# Substitutions in a minibinder against the lipoprotein Pal

Target, the peptidoglycan-associated lipoprotein Pal from Gammaproteobacteria: MIYFDFDQSTIRAEFREVLNGHAAYLAQNPGARIVLEGHADERGTREYNMALGERRGNSVSRYLVVQGVSVDAIEVVSFGEERPVNEGHDEASWSENRRVEIRYVTYQ

Starting design, an 88-residue minibinder: MSLRERLRELFDEMDRFFDRYEEALDRGEEIDEEEFHREFDRLFREMDRLFNEALRLGDIDALNEIIARMEYYDSRLARFMERKRAAQ

This is the structural model for those sequences.
Amino acid sequence: MIYFDFDQSTIRAEFREVLNGHAAYLAQNPGARIVLEGHADERGTREYNMALGERRGNSVSRYLVVQGVSVDAIEVVSFGEERPVNEGHDEASWSENRRVEIRYVTYQ
Amino acid sequence: MSLRERLRELFDEMDRFFDRYEEALDRGEEIDEEEFHREFDRLFREMDRLFNEALRLGDIDALNEIIARMEYYDSRLARFMERKRAAQ
């Protein structure tokens, strides 16, 4: 998972090596595809958080594309605040929800 | 119109967009939050389109500039939202 600061869609430097690993794998496996699932914590409107989740997913997508991943290998989906991993109402919970999940698509 | 000219116009439009709303907050004016987000989303999507064009053209300098600007406007949005919440 790739985690974000509040109200931001900028990728923190600590996640660059994780994303570099995914980019290398995708380059070595031409048939592999991923879905980037963007999420936000509960603060703000549902519409705002849908857009924020999409911006987070697109930020990860752009990073991978610059690293050489084909745009055709990547799909971005936003869930906004609708799929929290932690339903608490504090920073510890919200920080876990501000994320992009990287899901490899399985054909078969 | 060249990619550089389109980028300059877009970045100027983004700057004017933020200037307008930030000045409205400075004056204590009410902000139409839905309109603000619709316009931000429209402008940010246009940056995405130009990013894809720069990628198609292999224009590395444009790619780097667009990424830096996206990070800048992302931070500017976060600061604006913080100010707006504090004013309420």
């Amino acid at each position: 998972m790739i985690y974000f600061d509040f109200d931001q869609s900028t990728i923190r430097a600590e996640f660059r090596e994780v994303l570099n690993g995914h980019a290398a794998y995708l380059a070595q496996n031409p048939g592999a595809r991923i879905v980037l699932e963007g999420h936000a914590d509960e603060r703000g409107t549902r519409e705002y958080n849908m857009a924020l989740g999409e911006r987070r997913g697109n930020s990860v997508s752009r990073y991978l594309v610059v690293q050489g991943v084909s745009v055709d290998a990547i799909e971005v989906v936003s869930f906004g605040e609708e799929r929290p991993v932690n339903e608490g109402h504090d920073e510890a919970s919200w920080s876990e929800n501000r994320r992009v999940e990287i899901r490899y698509v399985t054909y078969q | 119109m060249s990619l550089r000219e389109r980028l300059r116009e877009l970045f100027d439009e983004m700057d004017r967009f933020f200037d307008r709303y930030e000045e409205a907050l400075d004056r204590g004016e009410e902000i139409d939050e839905e309109e603000f987000h619709r316009e931000f989303d429209r402008l940010f999507r246009e940056m995405d389109r130009l990013f894809n064009e720069a990628l198609r053209l292999g224009d590395i300098d444009a790619l780097n500039e667009i990424i830096a600007r996206m990070e800048y406007y992302d931070s500017r949005l976060a600061r604006f939202m913080e100010r707006k919440r504090a004013a309420q």

The site on Pal has a helical part (Tyr48, Ala51, Glu54, Arg55, Asn58, Arg62, Val65, Val66 and Val71) and a loop running from Phe6 to Thr10. In the starting design, the binder's helix 2 lies along the helical part, while its helix 3 runs past the target's Arg62 to the loop.

All structures and changes in binding described here are computed, and none is measured. Each mutant is built on the working design, meaning the best one so far, and compared with it.

## 1. Asn64Leu/Leu77His

Versus the starting design, Asn64Leu/Leu77His is predicted to be much the stronger binder. Both positions are on helix 3. The binder's Leu77 only grazes the target's Arg55, whereas His77 rests against the target's Tyr48, and a flat, polar ring plausibly suits that aromatic neighbor. Position 64 makes no lasting contact as either residue, though leucine generally favors a helix more than asparagine does. The binder's Ala78 loses its contact with the target's Asp7.

The share of each substitution is unknown. Both enter the working design.

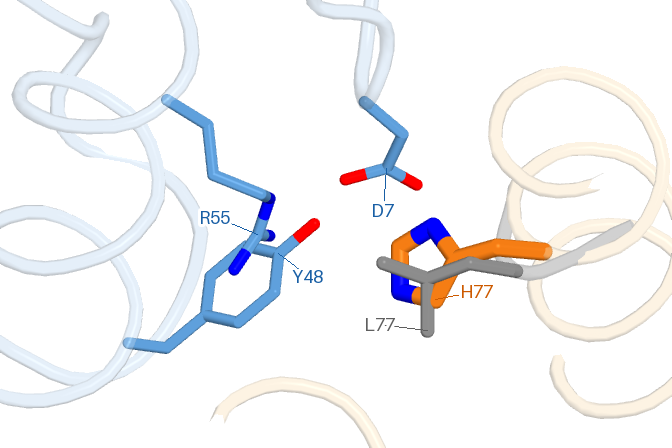
Leu77His near the target's Asp7, Tyr48 and Arg55, with the old side chain in gray, the new one in orange and target residues in blue. Only one of the repeated predictions is pictured each time, with dashes for its possible hydrogen bonds; the text counts only contacts that most of the models share.

## 2. Asp41Gln/Phe51Trp

The Asp41Gln/Phe51Trp mutant shows reduced binding in the prediction. On helix 2, Asp41 forms a salt bridge with the target's Arg55, while neutral Gln41 lies against the target's Ala51 instead. Trp51 keeps the phenylalanine's contact with the target's Arg62 but trades Val66 for Val65. The larger ring may fit this patch less well, although the lost charge pair could also contribute. Neither substitution is kept.

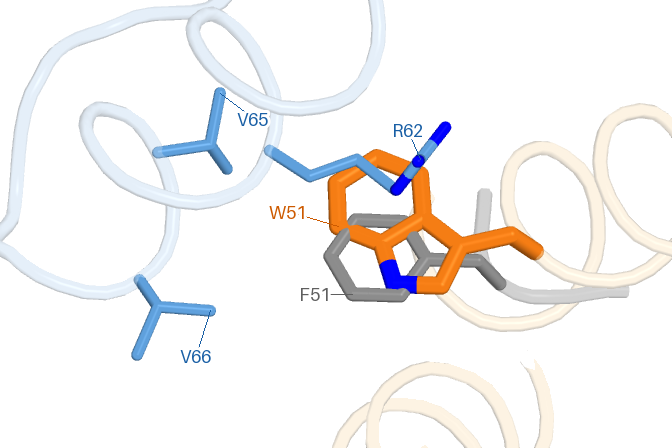
Phe51Trp with the target's Arg62, Val65 and Val66.

## 3. His37Leu/Asp41Glu/Ala78Leu

With His37Leu/Asp41Glu/Ala78Leu in the binder, predicted affinity falls sharply. The mutant cannot be placed reliably on Pal, so only the old contacts offer clues. The binder's His37 lies against the target's Tyr48, Asp41 pairs with its Arg55, and Ala78 now touches its Gln8. Glutamate preserves the charge at 41 but lengthens the side chain. Leucine at 78 adds bulk beside the target loop and could crowd it. The working design stays as it is.

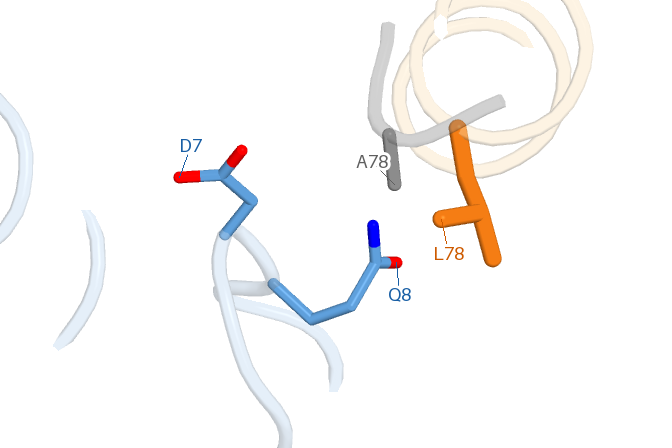
Ala78Leu beside the target's Asp7 and Gln8.

## 4. Asp48Gly/Phe51Leu/His77Arg

If Asp48Gly/Phe51Leu/His77Arg is tested, it is expected to come out far behind the working design. No dependable binding arrangement emerges. Glycine removes the carboxylate that pairs with the target's Arg62, and it tends to loosen a helix. Leucine replaces the ring covering the target's Arg62 and Val66. Arginine replaces the ring on the target's Tyr48 and may bring positive charge near its Arg55. Any of these could be costly, and all are dropped.

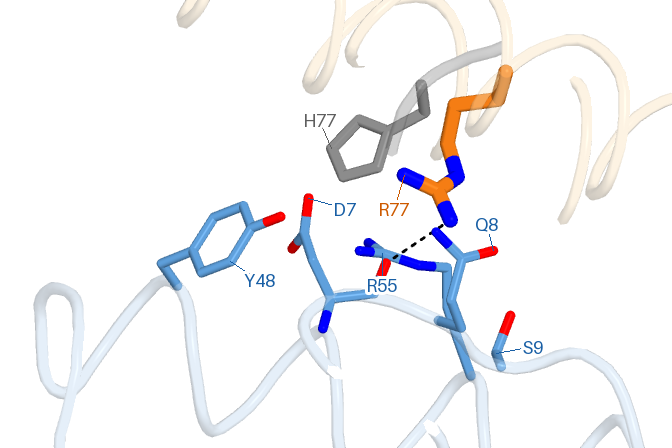
His77Arg with the target's Asp7, Gln8, Ser9, Tyr48 and Arg55.

## 5. Phe40Thr/Asp41Thr

Against the working design, Phe40Thr/Asp41Thr is predicted to be much the weaker binder. Both original residues engage the target's Arg55, Phe40 by packing and Asp41 by charge. Thr40 hardly reaches that arginine, and Thr41 meets the target's Ala51 instead. The binder's Asp48 gains a hydrogen bond to the target's Asn58, but on helix 3, Glu71 loses its packing with the target's Thr10 and Asp74 with its Gln8.

A phenyl ring can cover an arginine side chain in a way threonine cannot, which may explain the drop. Adjacent β-branched residues could also weaken helix 2. The pair is set aside.

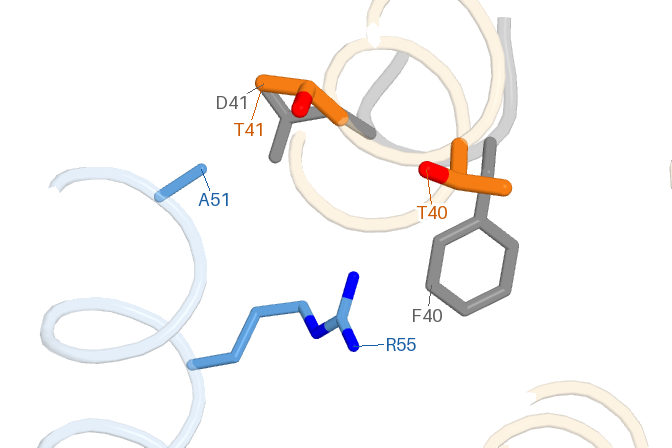
Phe40Thr and Asp41Thr with the target's Ala51 and Arg55.

## 6. Asn52Leu/Ile60Arg

The Asn52Leu/Ile60Arg mutant shows improved binding in the computation. Neither original residue is in steady contact with Pal. Leu52, on helix 2, brushes the target's Val71, and Arg60, on helix 3, brushes its Val66. The binder's Phe51 also extends its contact to the target's Val65. The valine patch may be better covered as a result, but such light touches explain the gain only in part. Both substitutions are carried forward.

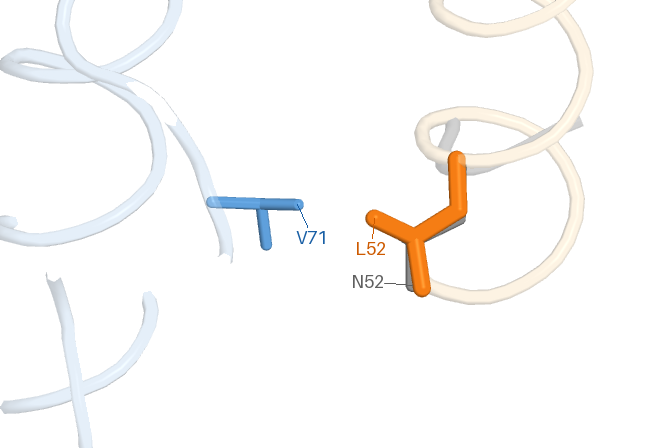
Asn52Leu near the target's Val71.

## 7. Glu34Lys/Glu71Ser/Asp74Asn

When Glu34Lys/Glu71Ser/Asp74Asn goes into the binder, computed affinity drops steeply. The position of the mutant on Pal becomes uncertain. In the working design, Glu34 sits near the target's like-charged Glu47, so lysine looks reasonable there, and Glu71 leans on the target's Thr10.

The binder's Asp74 packs against the target's Gln8 and Ser9 and hydrogen-bonds to the backbone and side chains of its Ser9 and Thr10. Asparagine has nearly the same shape, but loses the charge and turns an acceptor into a donor. That makes Asp74Asn a likely cause, though it is not isolated. None of the three is retained.

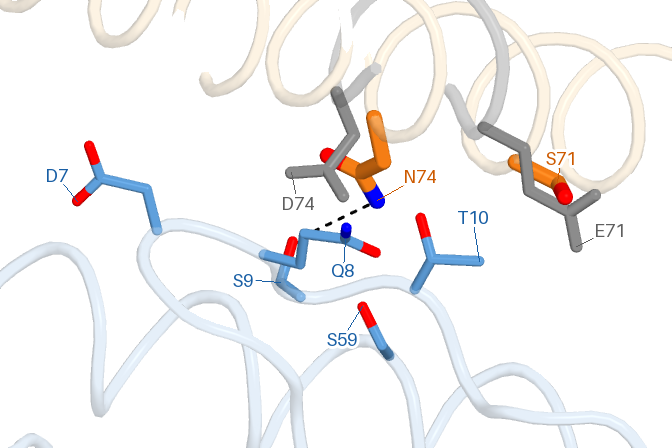
Glu71Ser and Asp74Asn with the target's Asp7, Gln8, Ser9, Thr10 and Ser59.

## 8. Leu55Ile/Met81Arg

Leu55Ile/Met81Arg should, by prediction, come out about level with the working design. Ile55 sits on the target's Val65 just as leucine does. Met81 only skims the target's Asp7, whereas Arg81 packs against both Asp7 and Tyr48, forming a salt bridge with the first and a hydrogen bond with the second. These additions bring no net gain, perhaps because ordering a flexible arginine and stripping its water offsets them. The working design is unchanged.

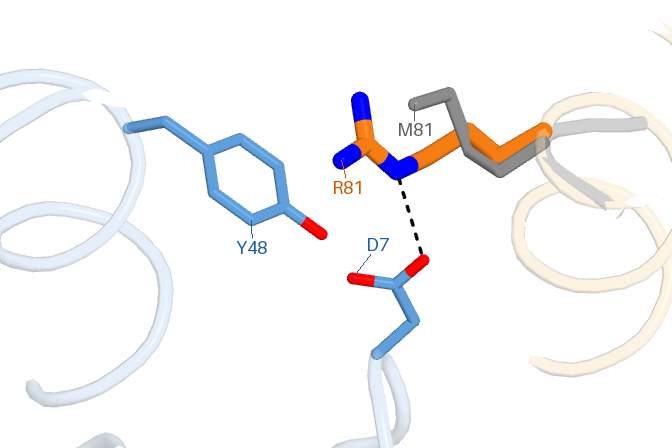
Met81Arg with the target's Asp7 and Tyr48.

## 9. Phe40Leu/Phe44Ala/Phe51Tyr

Compared with the working design, Phe40Leu/Phe44Ala/Phe51Tyr is expected to bind far more weakly. The prediction settles on no trustworthy complex. The binder's Phe40 and Phe44 both lie against the target's Arg55, and leucine and alanine remove that aromatic cover. Tyrosine adds a hydroxyl to the ring that meets the target's Arg62, Val65 and Val66, where it may lack a partner. These phenylalanines seem important as a group, and all stay.

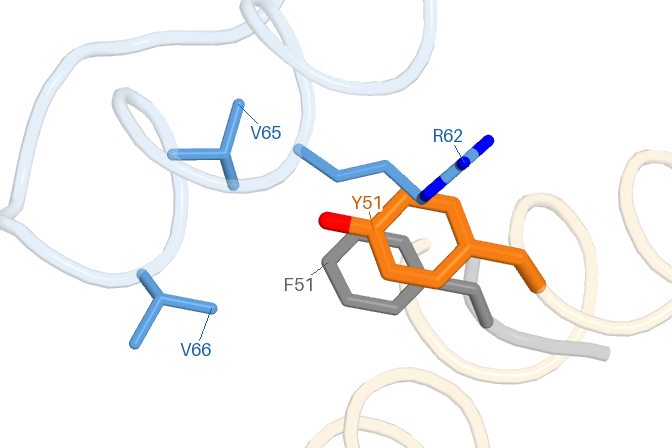
Phe51Tyr with the target's Arg62, Val65 and Val66.

## 10. Arg60Glu/Arg85Met

The Arg60Glu/Arg85Met mutant shows greatly reduced binding in the model. Near the end of helix 3, Met85 still touches the target's Phe6 but cannot form the salt bridge that Arg85 makes with its Asp7. Glu60 gives up the light contact with the target's Val66, and the binder's Phe51 loses the target's Val65. Opposite ends of the interface change together, so the cost cannot be assigned to either. Both arginines remain.

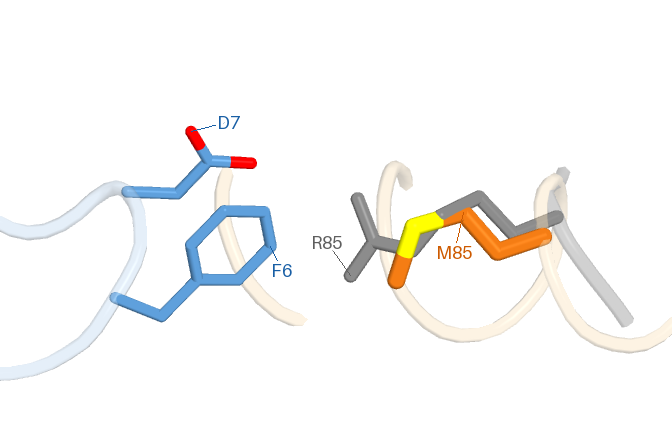
Arg85Met with the target's Phe6 and Asp7.

## 11. Met70Gln/Asp74Tyr

Putting Met70Gln/Asp74Tyr into the binder lowers predicted affinity by a wide margin. No well-defined placement results. Glutamine makes the side chain lying against the target's Arg62 more polar. Tyrosine puts a large ring where a compact carboxylate bonds to the target's Ser9 and Thr10. Together with mutant 7, this suggests that the loop needs aspartate at 74, although other substitutions accompany it both times. The mutant is discarded.

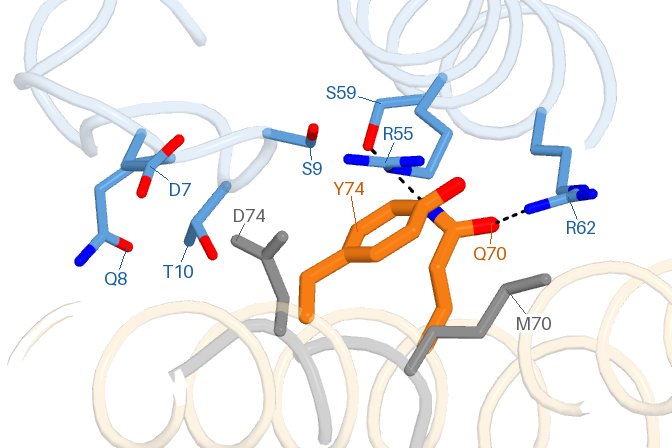
Met70Gln and Asp74Tyr with the target's Asp7 to Thr10, Arg55, Ser59 and Arg62.

## 12. Met70Trp/Glu71Tyr

If Met70Trp/Glu71Tyr is tested, it is predicted to trail the working design by a long way. Trp70 contacts the target's Ser59 in place of Arg62, while Tyr71 stays on the target's Thr10. The binder's Asp74 gains packing with that threonine but loses a hydrogen bond to it. On helix 2, Asp48 gains packing with the target's Arg62, and Arg45 loses its salt bridge to the target's Glu54. The bulky rings may shift the binder enough to disturb its polar contacts. Neither is adopted.

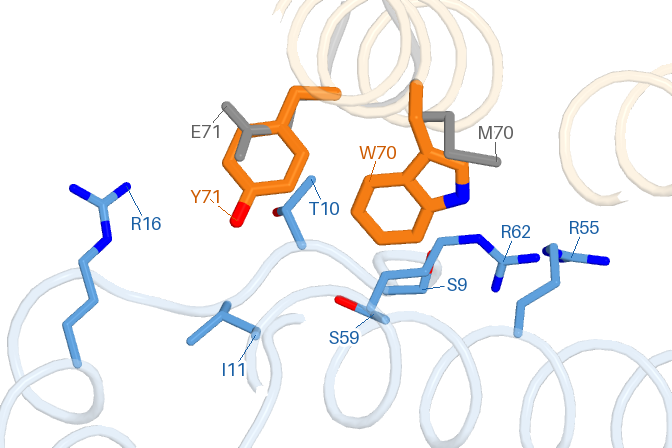
Met70Trp and Glu71Tyr with the target's Ser9, Thr10, Ile11, Arg16, Arg55, Ser59 and Arg62.

## 13. Leu63Met/Met70Leu/Lys84Trp

Versus the working design, Leu63Met/Met70Leu/Lys84Trp is predicted to be the stronger binder. Met63 reaches the target's Val66, with which Leu63 has no steady contact. Leu70 preserves the packing on the target's Arg62, and position 84 stays clear of Pal as either residue.

Nearby binder residues also engage: Arg60 hydrogen-bonds to the backbone of the target's Val66, Leu64 packs against that valine, and Ile67 meets the target's Arg62. Helix 3 appears to seat more closely, though no single substitution can be credited. All three join the working design.

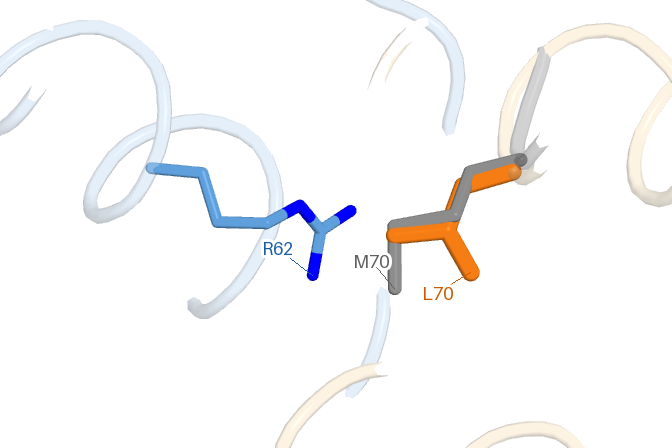
Met70Leu with the target's Arg62.

## 14. His37Ser/Leu55Val

The His37Ser/Leu55Val mutant shows essentially unchanged binding in the prediction. Ser37 only grazes the target's Tyr48, which the histidine packs against. Val55 keeps the target's Val65 but no longer reaches its Val71, and the binder's Ala78 loses the target's Gln8. These contacts seem to contribute little, possibly because they lie toward the rim. The working design stands.

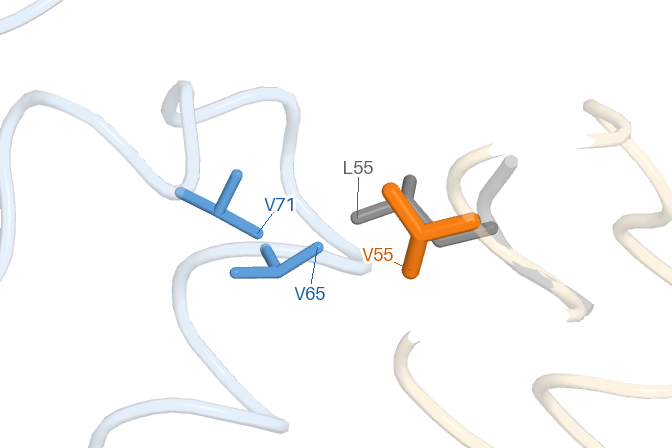
Leu55Val with the target's Val65 and Val71.

## 15. Glu34Arg/His37Ser

With Glu34Arg/His37Ser in the binder, computed affinity holds about steady. Glu34 has no lasting contact in the current working design, whereas Arg34 forms a salt bridge with the target's Glu47, as does the binder's Arg38. Ser37 again hardly meets the target's Tyr48, and Ala78 again loses the target's Gln8. Charge pairs at this edge probably compete with water and add little. The substitutions are not kept.

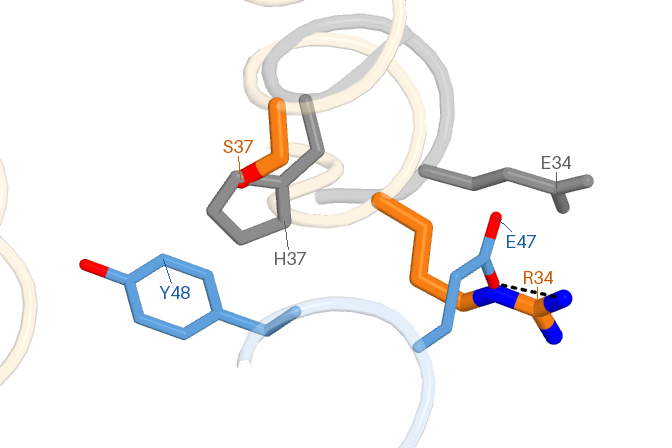
Glu34Arg and His37Ser with the target's Glu47 and Tyr48.

## 16. His37Ser/Asp41Thr

His37Ser/Asp41Thr is expected to come out roughly even with the working design. Ser37 retains only a faint contact with the target's Tyr48, and Thr41 exchanges the salt bridge to the target's Arg55 for packing on its Ala51. The binder's Ile67 and Ala78 lose the target's Val66 and Gln8, respectively.

The salt bridge from position 41 thus appears dispensable here. That points toward Phe40Thr in mutant 5 and Phe51Trp in mutant 2 as the likelier costs, although those were built on an earlier design. Neither substitution is carried forward.

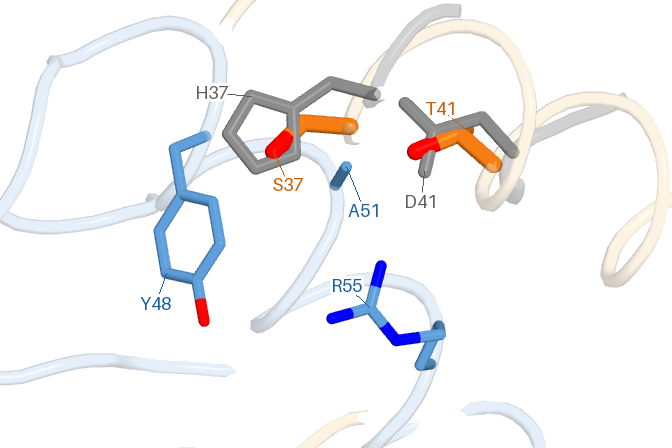
His37Ser and Asp41Thr with the target's Tyr48, Ala51 and Arg55.

## The resulting design and what Pal favors

Mutant 13 is the best overall, carrying Asn52Leu/Ile60Arg/Leu63Met/Asn64Leu/Met70Leu/Leu77His/Lys84Trp. It is predicted to bind far better than the starting design, with a confidently modelled interface.

Final sequence: MSLRERLRELFDEMDRFFDRYEEALDRGEEIDEEEFHREFDRLFREMDRLFLEALRLGDRDAMLEIIARLEYYDSRHARFMERWRAAQ

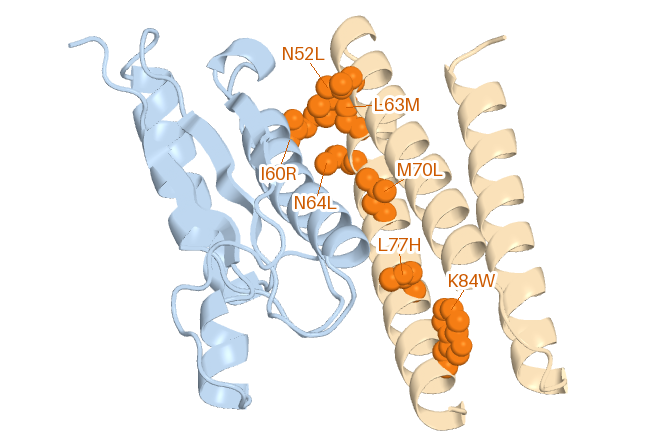
The whole final complex, with the target in pale blue, the binder in pale orange and side chains that differ from the start as orange spheres.

The predictions favor nonpolar cover for Pal's helical arginines and valines. On helix 2, this means phenylalanine at 40 and 44 against the target's Arg55, and at 51 against its Arg62, Val65 and Val66. On helix 3, Met63, Leu64, Ile67 and a medium-sized nonpolar residue at 70 extend that surface, and His77 meets the target's Tyr48.

They also favor keeping particular polar partners: Asp74 for the target's Ser9 and Thr10, Asp48 for its Asn58 and Arg62, Arg85 for its Phe6 and Asp7, and Arg60 for the backbone of its Val66. These preferences are inferred from combined substitutions.

There appears to be room for serine at 37, threonine at 41, and isoleucine or valine at 55, while added salt bridges from 34 or 81 bring no predicted gain. The predictions argue against replacing the phenylalanines or Asp74, placing glycine at 48, or adding bulk at 70, 71 or 78 near the target loop.